# Reading a minibinder's interface with a phosphatase domain

A tryptophan on one of the target's strands marks this binding site, with a methionine- and phenylalanine-bearing loop to one side and a helical surface to the other. The target is a tyrosine specific protein phosphatases domain-containing protein from Candidatus Jorgensenbacteria bacterium, possibly just one domain of it.

Target sequence: MTPTRTLHSKEPVFEYNQITENIFIGTNMCCQTHFDDDLIAQDVWADISLEGERLDMPFGVSYFGWLPVEDGLAPTDDQMKFGVAMLDQLIGMGKRLYVHCEHGHGRSPTLVAAYFIMKGDSVGDAIERIRKKRSMIHITPKQKKALERWYTHVNSE

Starting binder, 81 residues: MEKIVEKKLDSDFETPEDFEKLMDEIKELMKKEGIDFKKDLVGMAIVFGNEEDKTIIFPFKDGLIMEVDLKEKTLLIERER

All structures and binding effects here are computed, and only experiments could confirm them.

At the start, the binder's second strand pairs with target S62, F64 and W66 through backbone hydrogen bonds. Its first helix lies against the target loop from L55 to F59, and its V42 and P59 reach the helical surface at F82. Each trial makes one or more swaps in the template, the best design so far, and is judged against it. Swaps always name binder residues.

## The first helix and the paired strand

Trial 1. Binder F19 rests on target L55, M57, P58 and F59, while binder I46 and F48 flank target P58. Is F19->W with I46->V and F48->N something I'd regret ordering?

Prediction: Probably; binding gets much worse. W19 keeps only L55 and P58 of the target, and V46 and N48 both let go of P58. The backbone hydrogen bonds survive, suggesting that strand pairing needs nonpolar packing around it.

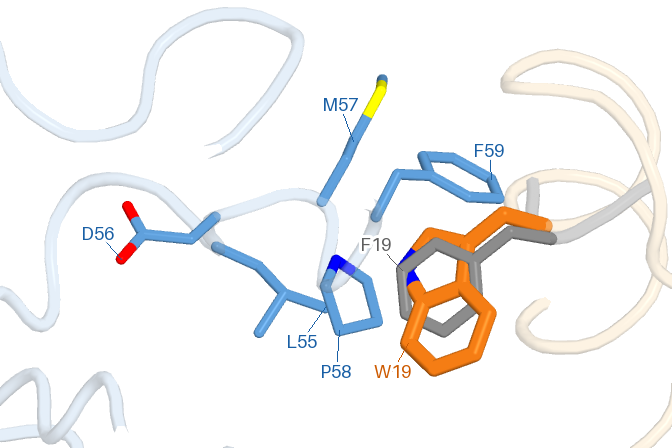
F19->W beside target L55 to F59, with the old side chain gray, the new one orange and target residues blue. These views use one predicted model apiece and draw its polar contacts as dashes; the description keeps to bonds found in a majority of the models.

Trial 2. Binder G43 grazes target W66, L67, P68 and F82, and G49 has no steady contact. Verdict on G43->P with G49->N?

Prediction: Strongly detrimental. P43 meets target L67, Q79 and F82, but the binder shifts and its P16 leaves target M57 and F59. Proline's rigid ring may fit this strand poorly, though the swaps are not tested separately.

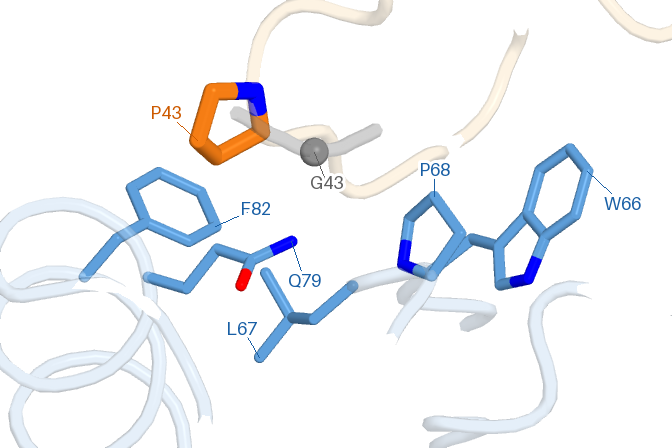
G43->P near target W66, L67, P68, Q79 and F82.

Trial 3. Binder M44 lies against target L55, F64 and W66, and pairs with the W66 backbone. How does M44->S look for binding?

Prediction: Very poor. The pose shifts, with S44 hydrogen bonding to the target's W66 backbone and touching L67 and F82 instead. Methionine's long nonpolar side chain probably holds the strand in place in a way that small, polar serine cannot.

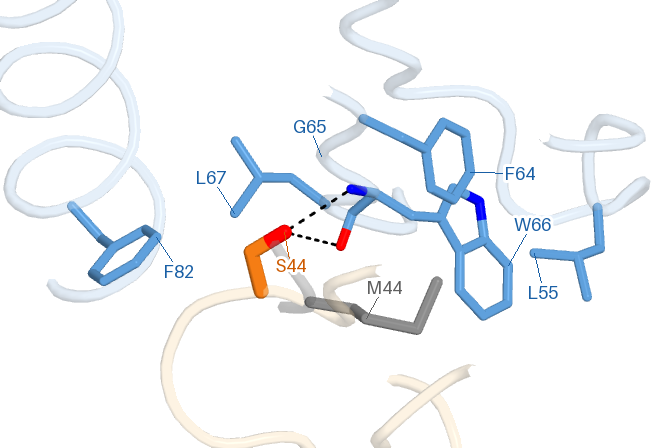
M44->S among target L55, F64, W66, L67 and F82.

## Around the target's methionine loop

Trial 4. Binder E14 brushes target F59, P16 sits on target M57 and F59, and F19 spans that loop. Would you expect E14->Q, P16->A and F19->M to help the binder engage?

Prediction: No, they should hinder it severely. Q14 still brushes target F59, but A16 retains only M57 and M19 only L55. Binder I46 also loses target P58. Thinner coverage of this greasy loop is the likely cost.

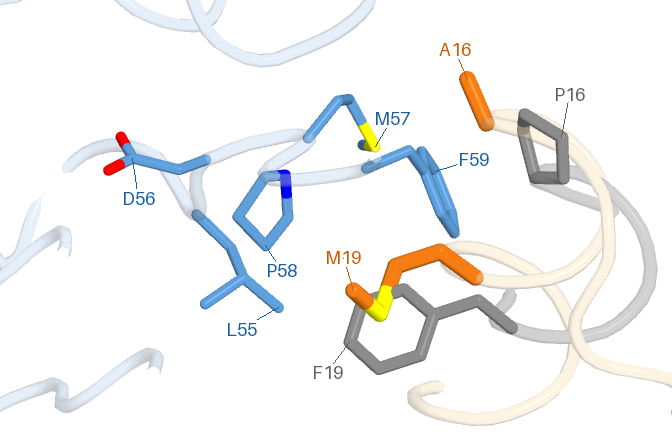
F19->M and P16->A against target L55 to F59.

Trial 5. Binder F13 touches target F59, F19 covers the same loop, and I46 contacts target P58 and F64. Would I regret ordering F13->Y, F19->D and I46->T?

Prediction: Probably; binding is far worse. No reliable bound structure emerges, so there are no new contacts to read. All these swaps add polarity to a nonpolar interface, and burying aspartate's charge could be especially costly.

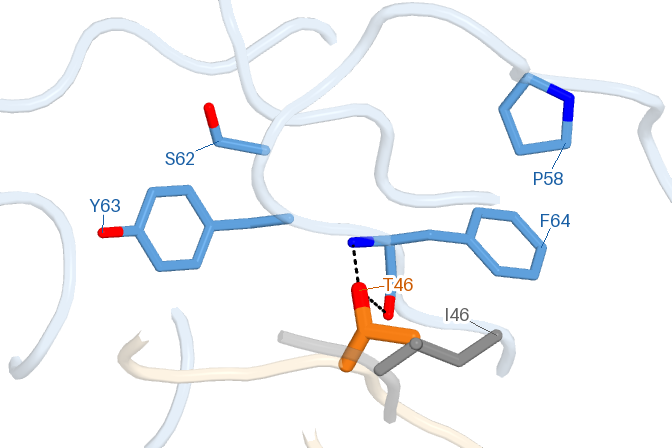
I46->T near target P58, S62, Y63 and F64.

Trial 6. Binder F13 and F19 hold the target loop, L41 leans on target W66, and K61 skims target D78. Verdict on F13->L, F19->S, L41->H and K61->Y?

Prediction: Highly detrimental. The binder moves, leaving L13, S19 and H41 with glancing contacts and Y61 with nothing steady. Binder M44 also loses target L55. Reduced hydrophobic packing is a plausible cause, but no single swap can be blamed.

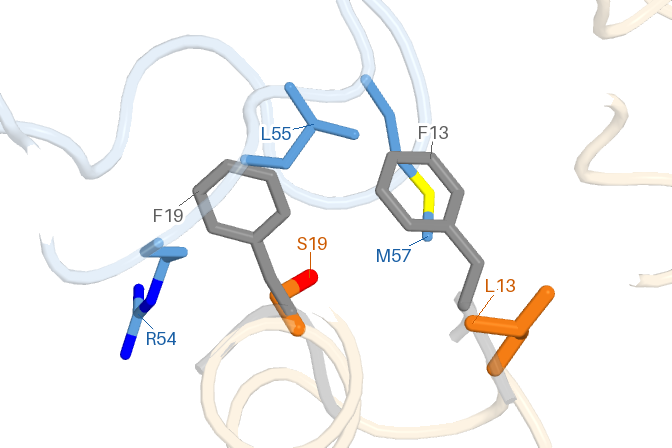
F19->S and F13->L near target R54, L55 and M57, with the old binder laid onto the new pose.

Trial 7. Binder F13 and F19 contact the target loop, V42 nestles against target D78, Q79 and F82, and K61 skims D78. How do F13->L, F19->H, V42->A and K61->Q look?

Prediction: Very poor for binding. The complex cannot be modelled with confidence. Weakening the packing at the loop and the helical surface together may leave too little to seat the binder.

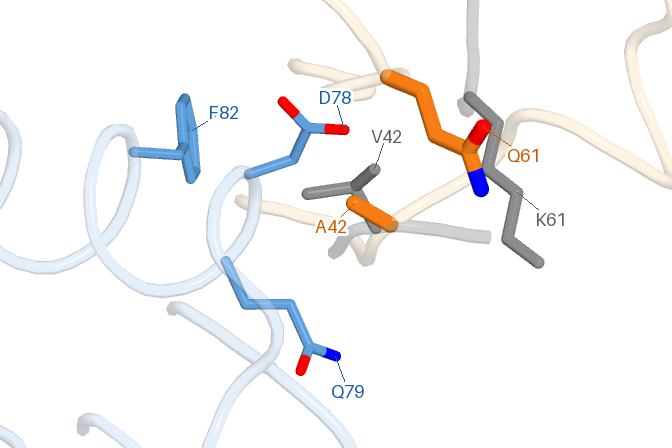
V42->A and K61->Q near target D78, Q79 and F82.

Trial 8. Binder E14 has only a faint contact with target F59. Would you expect E14->Q alone to help?

Prediction: No, engagement seems about the same. Q14 makes the same faint contact, so the charge here appears unimportant. This points to the swaps at 16 and 19 as the source of the loss in trial 4.

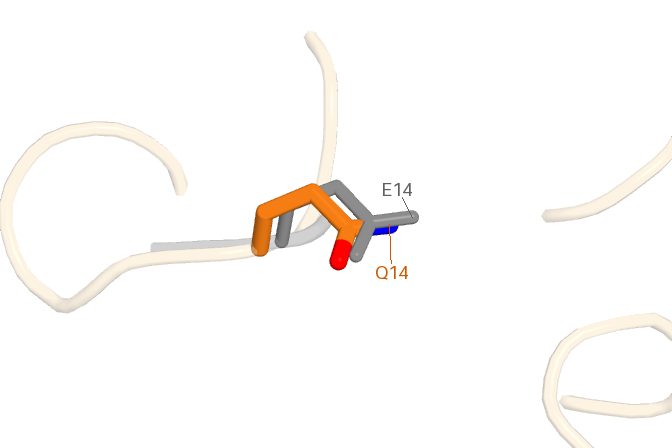
E14->Q, with no target residue close enough to be drawn.

Trial 9. Binder T15 grazes target F59, F19 covers the loop, and A45 just reaches target F64, G65, F82 and M86. Is T15->L with F19->W and A45->M an order I'd regret?

Prediction: Probably; binding gets worse. M45 gains a firmer contact with target M86, and W19 hydrogen bonds to the target's D56 backbone. However, W19 misses target P58, and binder P16 and E20 lose target M57. The larger ring may unsettle its neighbours.

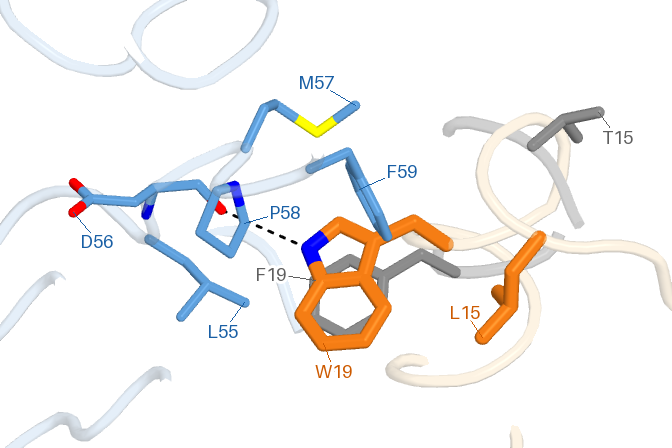
F19->W and T15->L beside target L55 to F59.

## Between the strand and the helical surface

Trial 10. Binder A45 scarcely reaches target F64, G65, F82 and M86, and N50 has no steady contact. Verdict on A45->Q with N50->K?

Prediction: Beneficial, and both swaps enter the template. Q45 settles against target F82, while K50 makes no lasting contact. The longer side chain at 45 may fill space that alanine leaves open, although a contribution from K50 cannot be excluded.

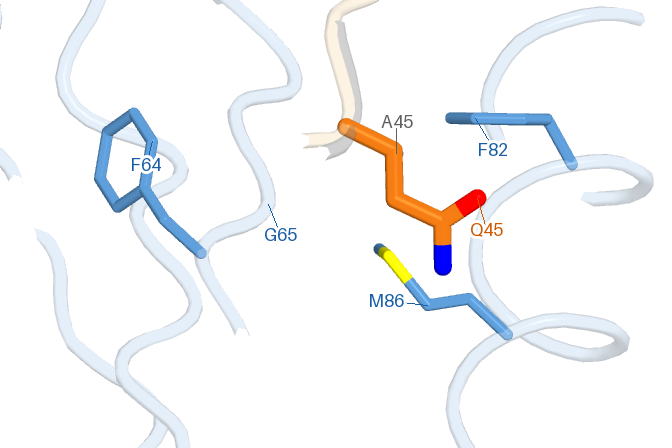
A45->Q near target F64, G65, F82 and M86.

Trial 11. Binder F19 covers target L55, M57, P58 and F59, and G43 lies close to target W66, L67, P68 and F82. How does F19->L with G43->R look?

Prediction: Very poor; binding deteriorates sharply and no dependable pose is found. Leucine offers less surface than phenylalanine, and arginine may crowd the spot glycine occupies. Either could be responsible.

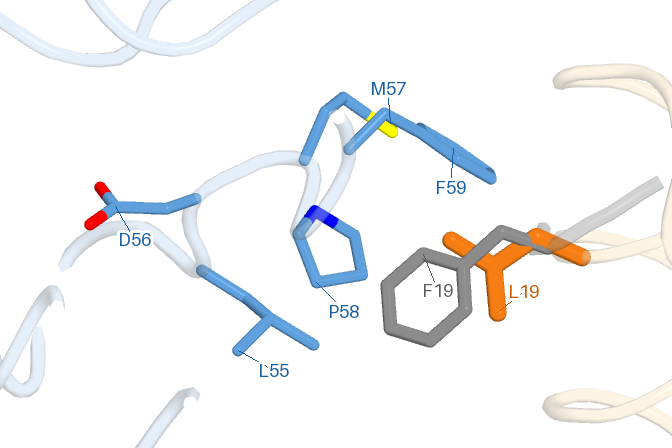
F19->L beside target L55 to F59, with the variant laid onto the earlier design's pose.

Trial 12. Binder F13 now touches target P58 and F59, while binder Q45 and P59 both contact target F82. Would you expect F13->L, Q45->F and P59->A to help?

Prediction: Yes, they should, and all are carried forward. F45 reaches target Y63, F64, M86 and L90, an aromatic and aliphatic patch well suited to a phenyl ring. L13 keeps target F59, and A59 keeps target F82. The wider packing at 45 is the likeliest explanation, though it is not isolated.

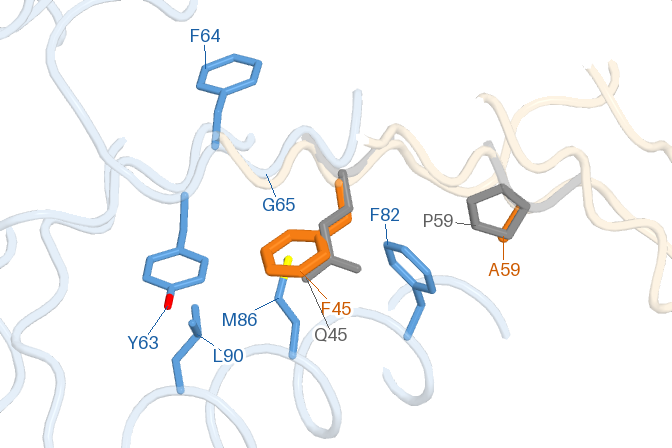
Q45->F and P59->A near target Y63, F64, F82, M86 and L90.

Trial 13. Binder L75, on the fifth strand, makes no steady contact with the target. Would I regret ordering L75->A?

Prediction: No, it improves binding and joins the template. A75 makes no steady contact either, so the contacts do not explain the gain.

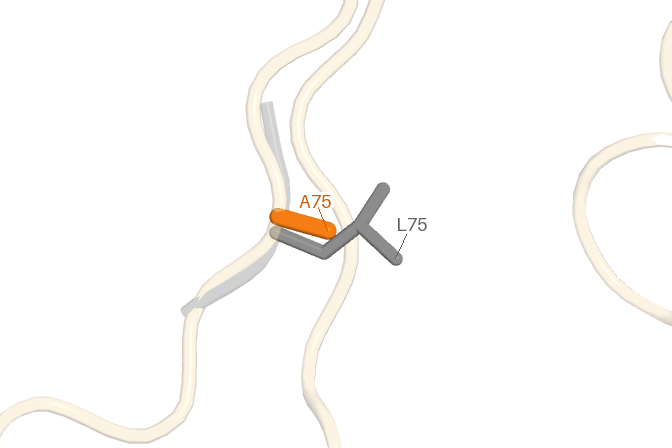
L75->A, with no target residue near enough to be drawn.

## Where the loop meets the strand

Trial 14. Binder E14 and E20 brush target F59 and M57 respectively, F19 covers the loop, and F48 lies on target P58, F59 and S62. Verdict on E14->A, F19->H, E20->P and F48->M?

Prediction: Severely detrimental. A14, H19 and P20 have no steady contacts, and M48 trades target P58 and F59 for V61 and F64. Proline may disrupt the binder's helix, compounding the loss of both phenyl rings from the loop.

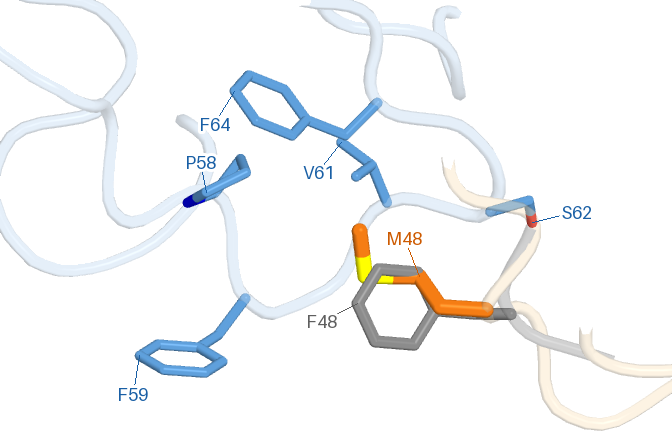
F48->M near target P58, F59, V61, S62 and F64.

Trial 15. Binder M23 touches target L55, I46 and F48 share target P58, and A59 meets target F82. How do M23->Q, I46->V, F48->Y and A59->L look?

Prediction: Very poor for binding. L59 keeps target F82, but Q23 only grazes L55, V46 loses P58, and Y48 loses P58 and F59. Even conservative swaps, taken together, seem able to loosen the hold on the loop.

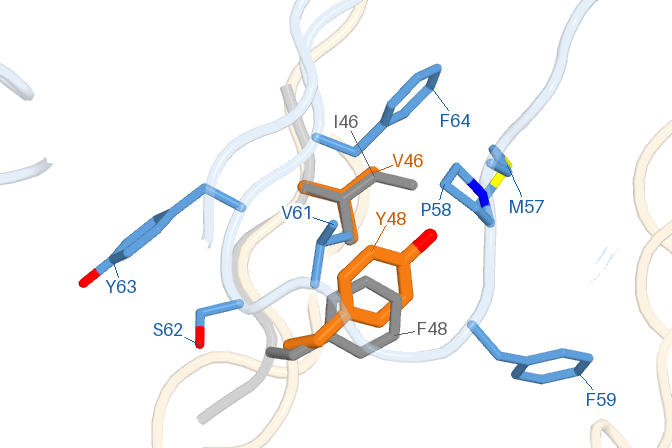
F48->Y and I46->V near target P58, F59, V61, S62 and F64.

Trial 16. Binder E20 lightly touches target M57, and E80 has no steady contact. Would you expect E20->V with E80->Q to help?

Prediction: No, engagement looks essentially unaffected, and the template stands. V20 barely reaches target M57, and Q80 makes no steady contact. A nonpolar side chain probably gains little where it has so little to touch.

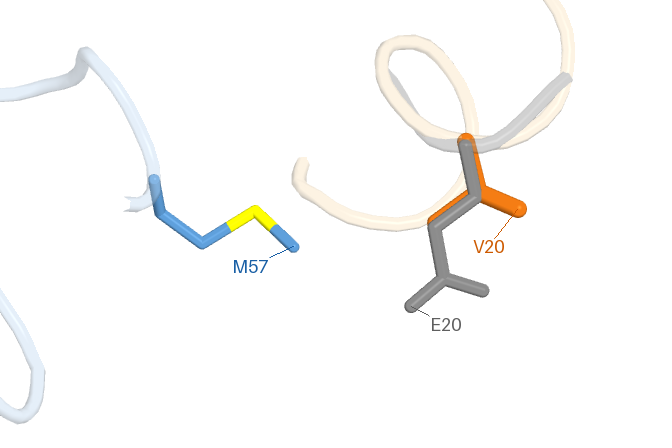
E20->V beside target M57.

Trial 17. Binder F48 rests on target P58, F59 and S62, and pairs with the S62 backbone. Is F48->G something I'd regret ordering?

Prediction: Probably; binding gets much worse. G48 preserves the backbone hydrogen bond but loses all the side-chain packing. This lone swap suggests that the ring matters greatly, though glycine's flexibility may also weaken the strand.

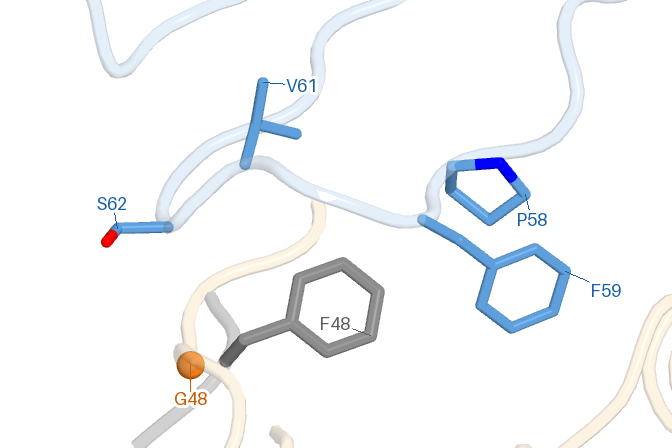
F48->G near target P58, F59, V61 and S62.

Trial 18. Binder E14 brushes target F59, P16 sits on target M57 and F59, L41 contacts target W66 and P68, and R81 has no steady partner. Verdict on E14->N, P16->D, L41->I and R81->N?

Prediction: Beneficial, so the template takes them all. D16 keeps target M57 and adds a hydrogen bond to H34. I41 stays on target P68 while binder F37 takes over W66. N14 and N81 show no change in contacts. The new polar link may help, but the swaps share the credit.

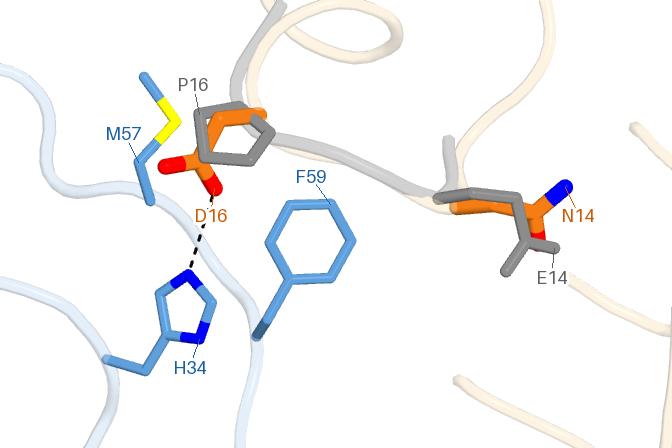
P16->D and E14->N near target H34, M57 and F59.

Trial 19. Binder L13 touches target F59, and I46 lies against target P58 and F64. How does L13->M with I46->M look?

Prediction: Poor; binding deteriorates. M13 adds target P58, but M46 loses its packing against F64, keeping the backbone bond. Binder D16 and M44 also lose target H34 and L55, respectively. Isoleucine's branched shape may fit here better than flexible methionine.

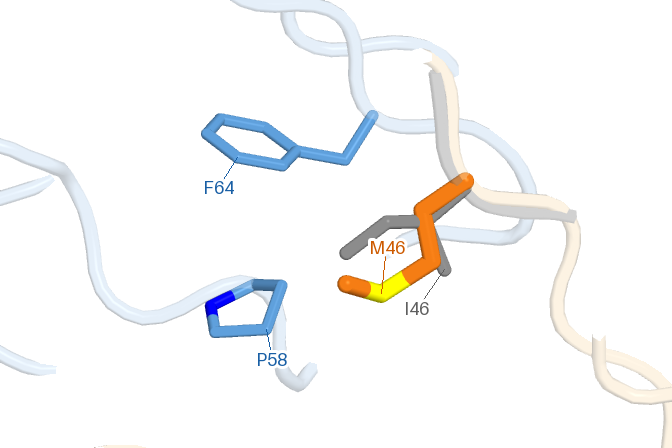
I46->M between target P58 and F64.

## The whole interface

The best design comes from trial 18. It is predicted to bind far better than the start, with a confidently modelled interface. It carries F13->L, E14->N, P16->D, L41->I, A45->F (by way of glutamine), N50->K, P59->A, L75->A and R81->N.

Final sequence: MEKIVEKKLDSDLNTDEDFEKLMDEIKELMKKEGIDFKKDIVGMFIVFGKEEDKTIIFAFKDGLIMEVDLKEKTALIEREN

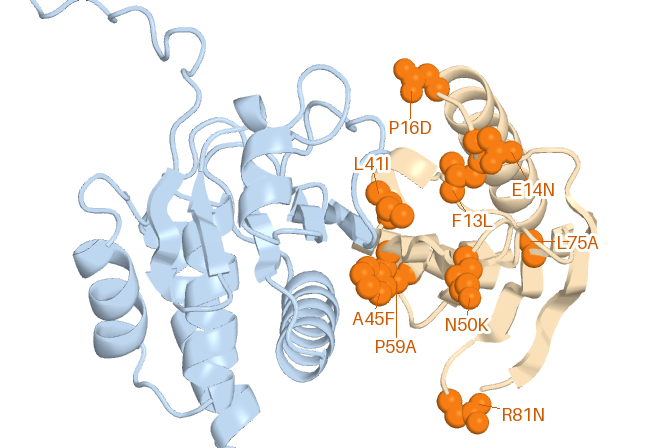
The final complex, with the target pale blue, the binder pale orange and side chains that differ from the start as orange spheres.

The predictions favor a binder strand paired with target S62, F64 and W66 and surrounded by nonpolar side chains. The firmest evidence, from single swaps, supports binder M44 against target L55, F64 and W66, and binder F48 against target P58 and F59.

Combined swaps support phenylalanine at binder position 19 to cover the loop, isoleucine at 46 between target P58 and F64, and valine at 42 by target Q79 and F82. They also favor phenylalanine at 45, facing target Y63, F82, M86 and L90, and aspartate at 16, within reach of target H34. Alanine at 75 is favored for reasons the contacts leave open.

The predictions argue against small or polar replacements at 19, 44, 46 and 48, and against proline or arginine in place of G43, though only the swaps at 44 and 48 have been tested alone. Above all, they disfavor giving up packing on the target's L55 to F59 loop, even when the backbone hydrogen bonds remain.